Engineer: How does a small helical protein grip a surface made mostly of aromatic and aliphatic side chains, with few charges to guide it? That is the problem at this site on a cell division inhibitor from the Bacteroidota/Chlorobiota group.

The target sequence is: MINIKYKSGFYYLKSKQKLNTSLAKSWQFFSNPKNLFKITPKHMNFEILSDFNSMYEGLIIKYRVSPFPFTRVGWTTKITYVEKPFGFIDKQISGPFSFWEHEHKFEEKNKILWAYDVVKFKLPLGFIGRFFGGKIVKYQLKNIFEFRTKQLNKLFKK

The starting design, a 63-residue minibinder, is: SKEEELKEFEELAEMGKKLLDGVAYYIKNVAKTEEERRKGEKAFGIILMEYLMAIHIIEELKQ

In silico complex, binder last:
């Protein structure tokens, strides 16, 4: 379930989903940023520009994406926290938002794996972003995370 | 609902269109310095981009 709320100058996107997998397998998948293209909508032409062997605190990851056919944006994130196999946090250093922090958490209870996402973000600076009230960004993020949910269900289907 | 989202983005696109007209008027008739014209042109480009994004979303919702 995808939920987006606004509080104190920030938007918070929250997602919670069951996955038919183990904690170890989910860590193996999510801790490799090269797997992100498998859960990102194809029309966004997700492209990883960084070389990467393992996830660690301080890792810098560069991407390009096309949220719309007429745009191509670069995105640089830093992994600011890692607690293998339970979670990690990535934070935008450079990209389309004025602030972006994405917490990934994995929890196994009663042989069921739960994957949680919490994204704290702030729209780009300037009156234009505030003029449209963030409706465009909220719509796109909701679609991206709904696609992610569907793809994860397929990838971890028995 | 999809109908409610479509209505919201249609209203956003109409407002964006009016803003583009206003900024174009500003650039042509109100701006007096090159710096003022450049600021107007930058604003026009940003609003145009968001307008095109709204139009794209409207087209998606109609399918």
């Amino acid at each position: 379930m995808i939920n987006i709320k606004y509080k104190s100058g920030f938007y918070y996107l929250k997602s919670k989903q069951k996955l038919n997998t183990s904690l170890a397998k989910s860590w193996q998948f999510f801790s490799n940023p090269k797997n992100l293209f498998k859960i990102t909508p194809k029309h966004m032409n997700f492209e990883i520009l960084s070389d990467f062997n393992s996830m660690y605190e301080g890792l810098i990851i560069k991407y390009r994406v096309s949220p719309f056919p007429f745009t191509r944006v670069g995105w640089t994130t830093k992994i600011t926290y890692v607690e293998k196999p339970f979670g990690f946090i990535d934070k935008q250093i450079s990209g389309p938002f004025s602030f972006w922090e994405h917490e990934h958490k994995f929890e196994e209870k009663n042989k069921i794996l739960w994957a949680y996402d919490v994204v704290k973000f702030k729209l780009p600076l300037g009156f234009i972003g505030r003029f449209f009230g963030g409706k465009i960004v909220k719509y796109q993020l909701k679609n991206i995370f709904e696609f992610r949910t569907k793809q994860l269900n397929k990838l971890f289907k028995k | 609902s999809k109908e409610e989202e479509l209505k919201e983005f249609e209203e956003l696109a109409e407002m964006g269109k009016k803003l583009l007209d206003g900024v174009a008027y500003y650039i042509k008739n109100v701006a007096k310095t090159e710096e003022e014209r450049r600021k107007g042109e930058k604003a026009f480009g940003i609003i145009l981009m968001e307008y095109l994004m709204a139009i794209h979303i409207i087209e998606e919702l109609k399918q």

Analyst: Such a surface calls for nonpolar side chains of matching shape. The binder starts with two helices against it, reaching the target's helical I128, F132, I136 and Y139 and the loop around its F68. Every structure and binding effect here is a computer prediction, not a measurement.

Engineer: The first trial is I57K. On the binder's second helix, I57 rests against target F68, I136 and Y139. In the computational model, does the swap tighten or loosen the complex?

Analyst: It loosens the modelled complex greatly, so the starting sequence remains the working design. The variant has no reliable placement on the target, leaving no contacts to interpret. A likely cause is the cost of bringing a charged amine into hydrophobic surroundings.

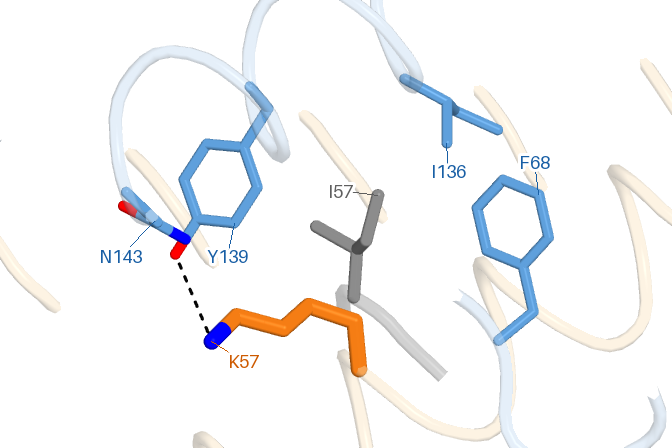
I57K beside target F68, I136, Y139 and N143, with the old side chain gray, the new one orange and target residues blue. Dashes in these pictures mark polar contacts in a single prediction; the text goes by what most predictions agree on, which may be fewer bonds.

Engineer: Next is I46T, also on the second helix, where the isoleucine leans on target I128. Say whether it raises predicted binding.

Analyst: It does, and I46T enters the working design. The smaller, more polar threonine only grazes target I128. The contacts don't explain the gain, though they suggest that a bulky hydrophobe is unnecessary here.

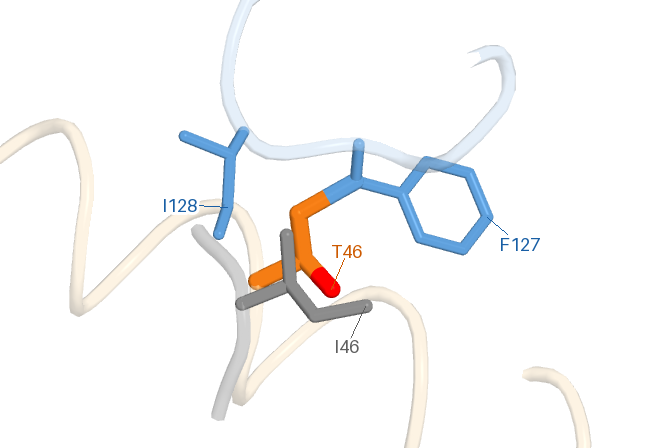
I46T with target F127 and I128.

Engineer: One turn along, binder E50 lies against target I128 and F132. Assess whether E50W is likely to gain or lose affinity.

Analyst: It is predicted to gain a great deal, and it joins I46T in the working design. The tryptophan meets target loop residues L123, P124 and L125, along with helical G129, F132, G133 and V137. Glycines leave room on a helix face, so the indole probably fills a hollow there while relieving the interface of an awkward carboxylate. The binder also shifts: its A43 and T46 reach target L125 and its L19 reaches I128, while its M49 and L52 leave target F70 and its E5 leaves Y139.

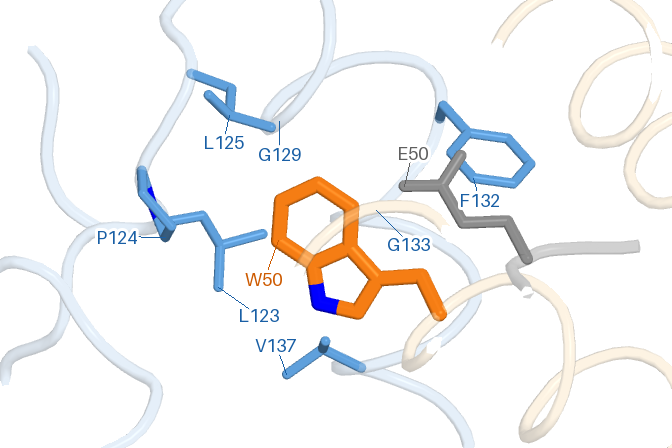
E50W with target L123, P124, L125, G129, F132, G133 and V137.

Engineer: Binder I47 now touches target L125, I128 and F132. Is I47L a predicted improvement over the working design?

Analyst: No, it's on par, and I47 stays. Leucine keeps target L125 and F132 but gives up I128. An aliphatic side chain of the same size seems to serve equally well despite its different branching.

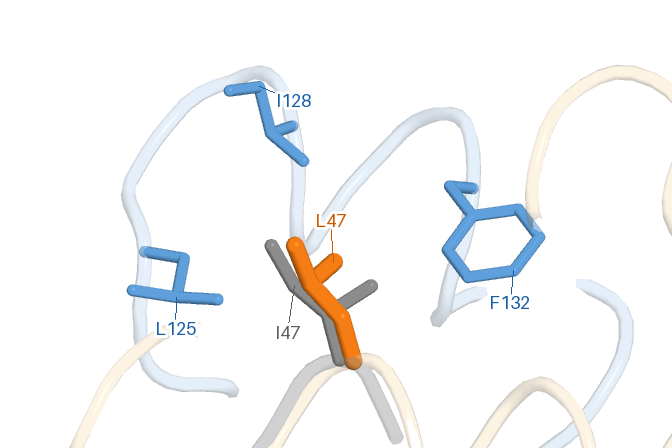
I47L with target L125, I128 and F132.

Engineer: On the binder's first helix, F9 sits against target K135, I136 and Y139. Does F9M tighten or loosen the modelled complex?

Analyst: Neither; predicted binding is about the same, and F9 stays. Methionine retains only target Y139, to which binder E5 now hydrogen-bonds. Binder E8 loses its salt bridge to target K135, and binder I57 loses touch with target Q140. A flexible nonpolar chain can apparently stand in for the ring.

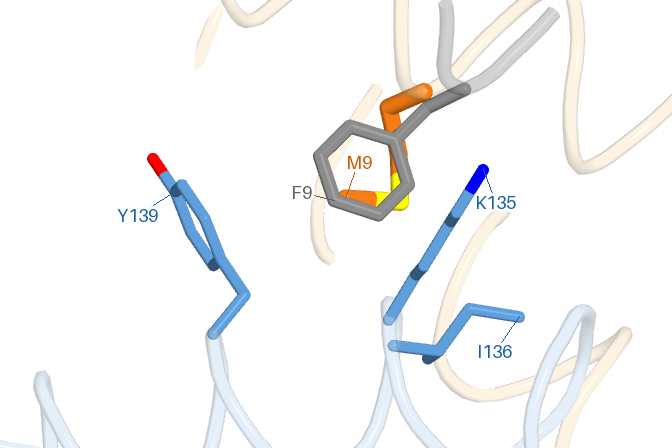
F9M with target K135, I136 and Y139.

Engineer: Back on the second helix, binder L52 contacts F68 in the target's loop. Say whether L52G raises predicted binding.

Analyst: It does, so the working design becomes I46T/E50W/L52G. Glycine hardly reaches target F68, but the neighbouring binder M53 picks up target P67 and V137. Glycine usually destabilizes a helix, yet removing the leucine may let this one settle so that M53 fits more closely.

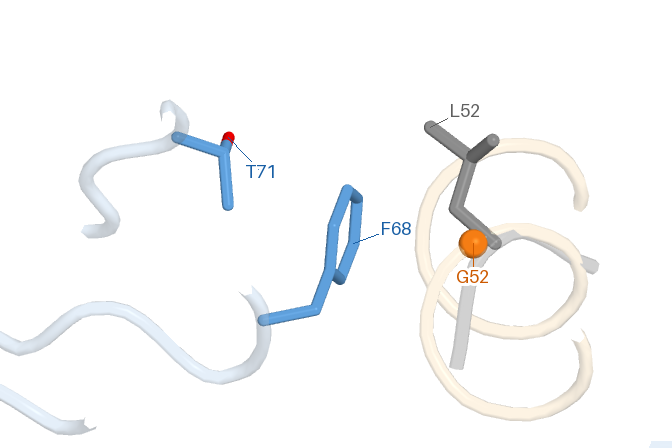
L52G with target F68 and T71.

Engineer: In this working design, binder F9 touches target I136 and Y139. Is F9N likely to gain or lose affinity?

Analyst: A large loss is predicted, and F9 is kept. Asparagine only brushes target Y139. Binder E5 gains a hydrogen bond to that tyrosine and binder L12 reaches target I136, without making up the difference. Since methionine is tolerated, asparagine is probably too short and polar for this spot.

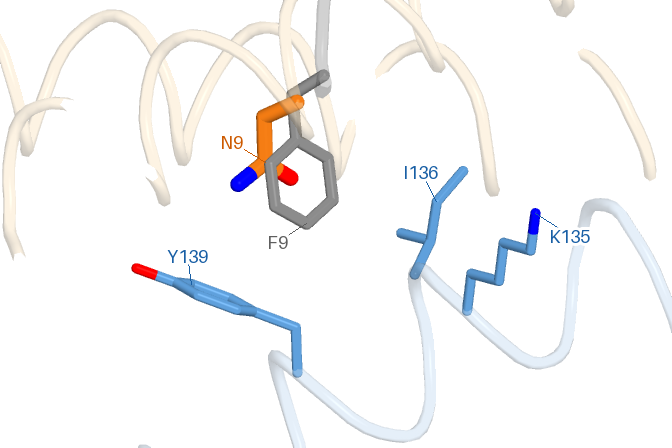
F9N with target K135, I136 and Y139.

Engineer: I47Y replaces the binder isoleucine lying among target L125, I128 and F132. Is it an improvement over the working design?

Analyst: No, it's a predicted step backward, and it is dropped. Tyrosine touches the same target residues, so the contacts alone don't explain the loss. Given that leucine is tolerated, the larger ring or its hydroxyl may fit poorly in a space suited to an aliphatic chain.

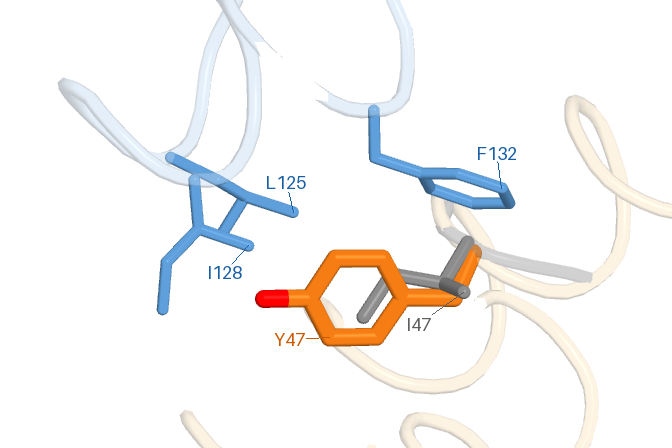
I47Y with target L125, I128 and F132.

Engineer: E41R reverses a charge on the binder's second helix, where E41 has no lasting contact with the target. In the model, does it tighten or loosen the complex?

Analyst: Neither; the modelled complex is about as tight, and E41 stays. Arginine finds no steady partner either, so this position probably lies too far from the target for its charge to matter.

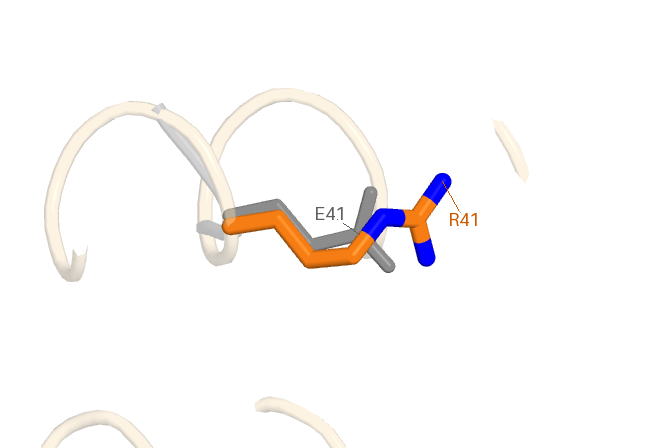
E41R, with no target residue near enough to be drawn.

Engineer: Binder A54, on the second helix, sets its methyl group against target I136. Say whether A54Q raises predicted binding.

Analyst: It doesn't; it lowers it, and alanine is retained. Glutamine still meets target I136, which binder L12 now touches too. The likely trouble is a long side chain with a polar amide in a snug, nonpolar space.

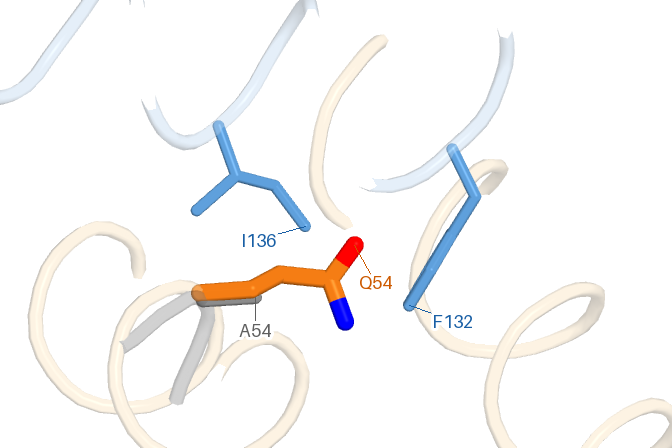
A54Q with target F132 and I136.

Engineer: Near the start of the first helix, binder E5 makes only glancing contact with target Y139. Assess whether E5L is likely to gain or lose affinity.

Analyst: Likely neither; predicted affinity holds, and E5 stays. Leucine's contact with target Y139 is just as faint. Added hydrophobicity seems to bring little at the rim, where the side chain has little chance of being buried.

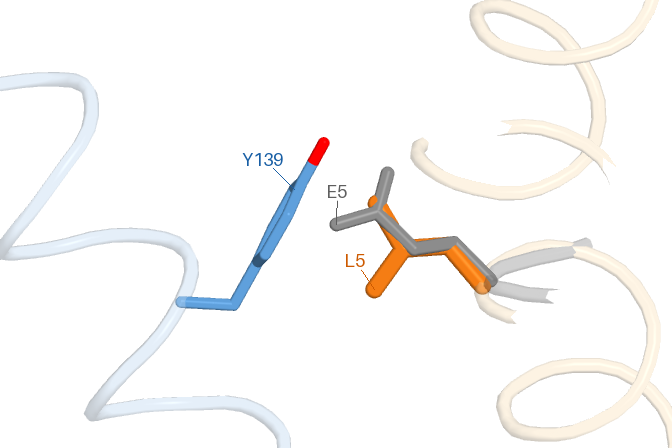
E5L with target Y139.

Engineer: F9Y adds a hydroxyl to the binder ring that rests on target I136 and Y139. Is that an improvement over the working design?

Analyst: No, it's a large step backward in the prediction, so F9 remains. Tyrosine touches target K135 and Y139 but no longer I136. Methionine also lacks that contact, at no evident cost in the earlier working design, so polarity is the better explanation. Both asparagine and tyrosine bring a polar group to a position that seems to need a nonpolar one.

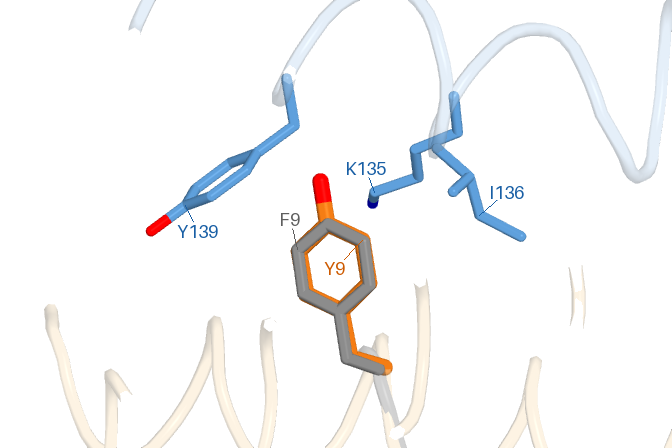
F9Y with target K135, I136 and Y139.

Engineer: Binder I57 now rests on target Y139. In the computational model, does I57L tighten or loosen the complex?

Analyst: It loosens the modelled complex, and I57 stays. Leucine still reaches target Y139, and binder E5 adds a hydrogen bond to it, so the contacts offer no clear cause. Taken with the lysine trial, this suggests that the position is sensitive to shape as well as charge.

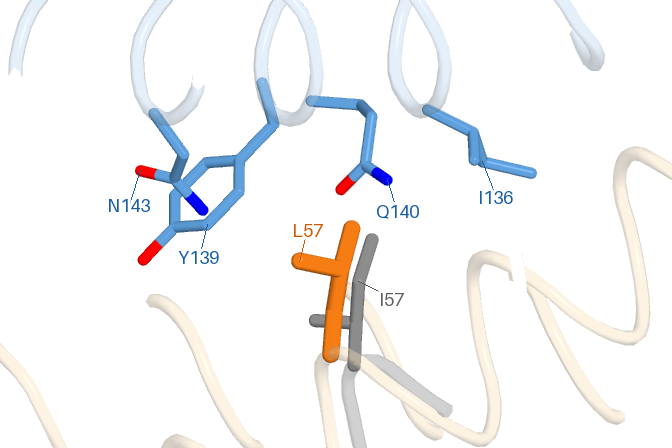
I57L with target I136, Y139, Q140 and N143.

Engineer: Binder W50 spans target L123, P124 and L125 in the loop and G129, F132, G133 and V137 in the helix. Say whether W50Q raises predicted binding.

Analyst: It doesn't; it lowers it sharply, and W50 is kept. Glutamine holds only target F132, and the binder shifts. Its A43 and I47 leave target L125 and its M15 leaves F132, while its M49 and M53 move onto target F70 and its E5 onto Y139. That resembles the starting arrangement, suggesting that the indole sets the position of the whole binder.

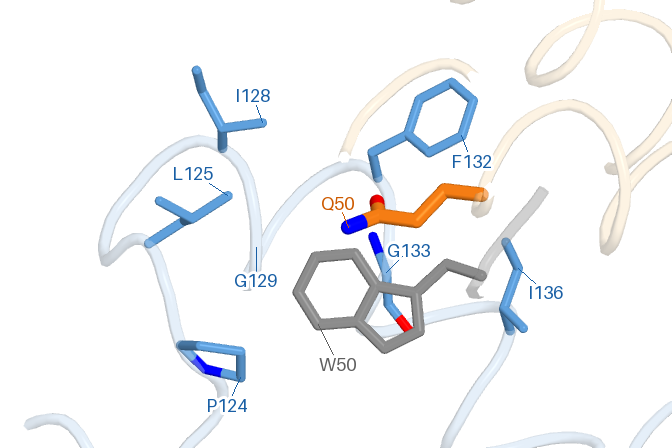
W50Q with target P124, L125, I128, G129, F132, G133 and I136.

Engineer: Toward the end of the second helix, binder H56 lies against target F68 and P69. Is H56M likely to gain or lose affinity?

Analyst: Likely neither; affinity is expected to hold, and H56 stays. Methionine keeps target F68 and trades P69 for target H43, while binder M53 slips off F68. These changes may roughly cancel.

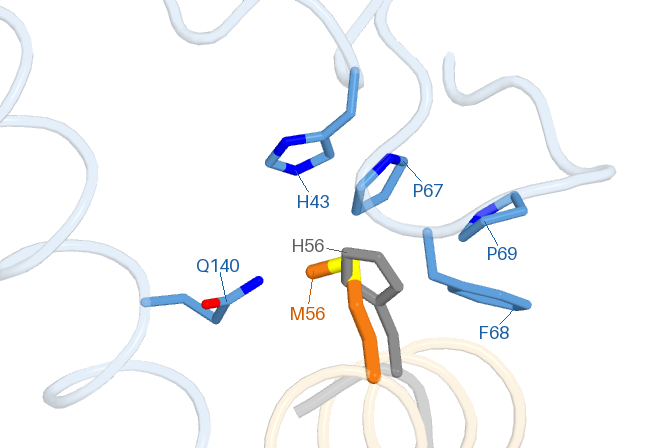
H56M with target H43, P67, F68, P69 and Q140.

Engineer: On the first helix, binder E8 just skims target K135. Is E8W an improvement over the working design?

Analyst: No, it's a predicted step backward, and E8 stays. Tryptophan makes fuller contact with target K135, but the swap removes a negative charge near that lysine and may leave a large ring mostly exposed. An indole probably needs a recess to repay its bulk.

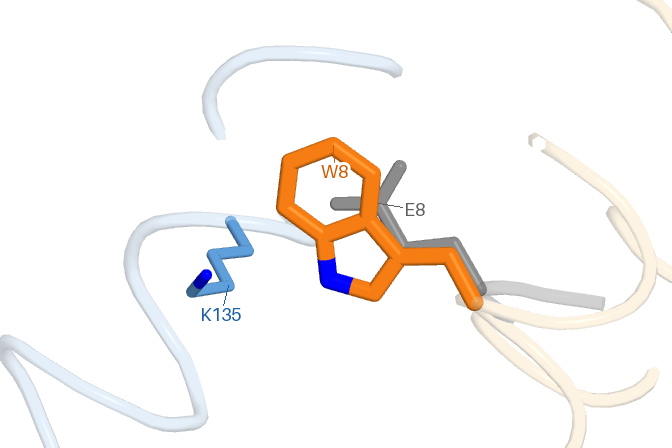
E8W with target K135.

Engineer: W50S puts serine in place of the binder tryptophan lodged between the target's L123 to L125 loop and the adjoining helix. Does it tighten or loosen the modelled complex?

Analyst: It loosens it greatly in the model, so W50 remains. Serine touches only target F132, and the binder shifts again. Its A43 and T46 lose target L125 and its M15 loses F132, while its E5, L12 and M49 gain target Y139, I136 and F70, respectively. Like glutamate and glutamine, serine presumably lacks the broad nonpolar face that this hollow needs.

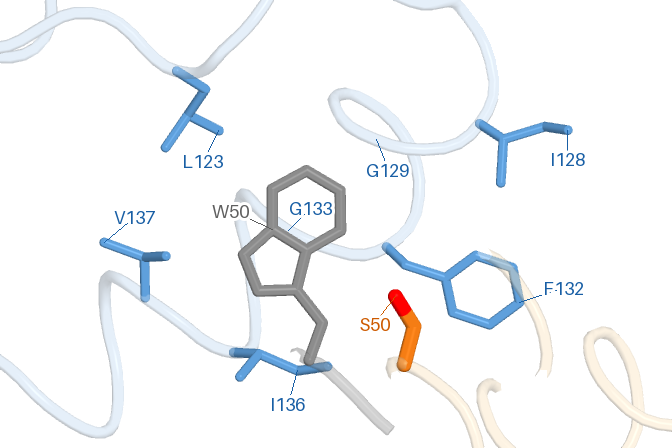
W50S with target L123, I128, G129, F132, G133, I136 and V137.

Engineer: Binder D21, on the first helix, has no consistent partner on the target. Say whether D21A raises predicted binding.

Analyst: It doesn't; predicted binding is flat, and D21 stays. Alanine makes no stable contact either. It generally suits a helix better than aspartate does, but any such benefit doesn't appear to reach the interface.

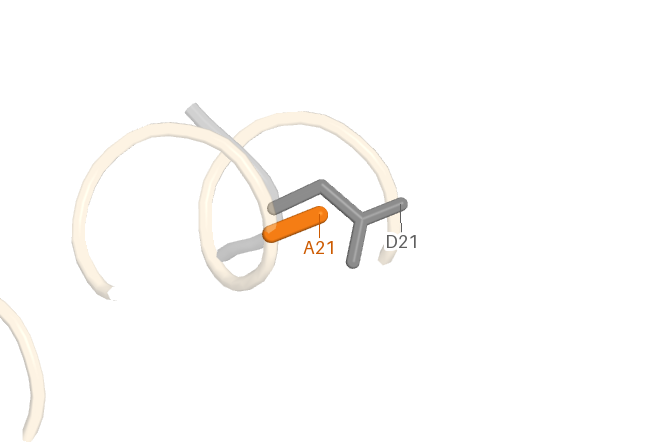
D21A, with no target residue near enough to be drawn.

Engineer: H56L replaces the binder histidine that touches target F68 and P69. Is it a predicted improvement over the working design?

Analyst: No, it's on par, and H56 stays. Leucine keeps both partners, while binder M49 takes over from M53 against target F68. With histidine, methionine and leucine faring alike, this position seems to need no particular chemistry from the imidazole.

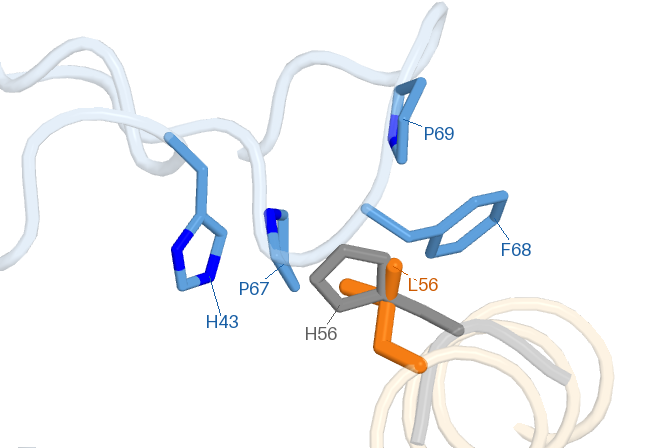
H56L with target H43, P67, F68 and P69.

Engineer: Which design comes out best overall?

Analyst: I46T/E50W/L52G, which is predicted to bind far better than the start and has a confidently modelled interface. Its sequence is: SKEEELKEFEELAEMGKKLLDGVAYYIKNVAKTEEERRKGEKAFGTILMWYGMAIHIIEELKQ

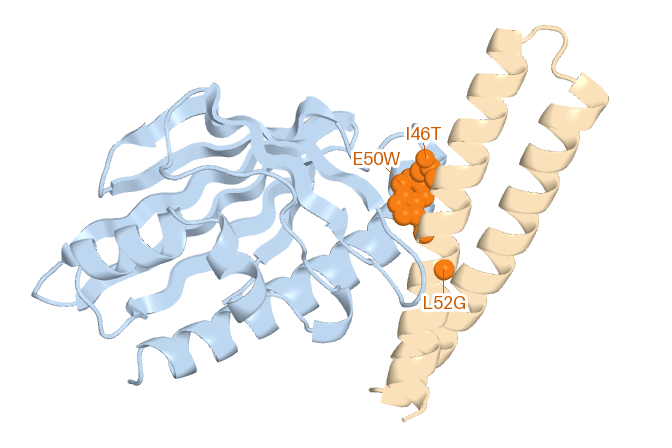
The whole final complex, with the target pale blue, the binder pale orange and the side chains that differ from the start as orange spheres.

Engineer: So what does this target want from a binder?

Analyst: Above all, the predictions favor tryptophan at binder position 50, between the target's L123 to L125 loop and the helix face bearing G129 and G133. Around it they favor isoleucine or leucine at 47, a small alanine at 54 against target I136, and isoleucine at 57 against target Y139. Binder position 9 also meets that tyrosine and does best with nonpolar phenylalanine or methionine. Threonine at 46 and glycine at 52 are preferred to the larger hydrophobes they replace.

In the model, binder L12, M15 and L19 cover target F132, A43 meets target L125, M49 meets target P67 and P96, and M53 bridges the target's F68 loop and its helix, though no swap tests these positions. Binder positions 5, 21, 41 and 56 tolerate the swaps tried. The predictions argue against smaller polar residues at 50, polar groups at 9 or 54, lysine or even leucine at 57, tyrosine at 47 and tryptophan at 8. They favor nonpolar side chains sized to the space available, with bulk only where the target has room for it.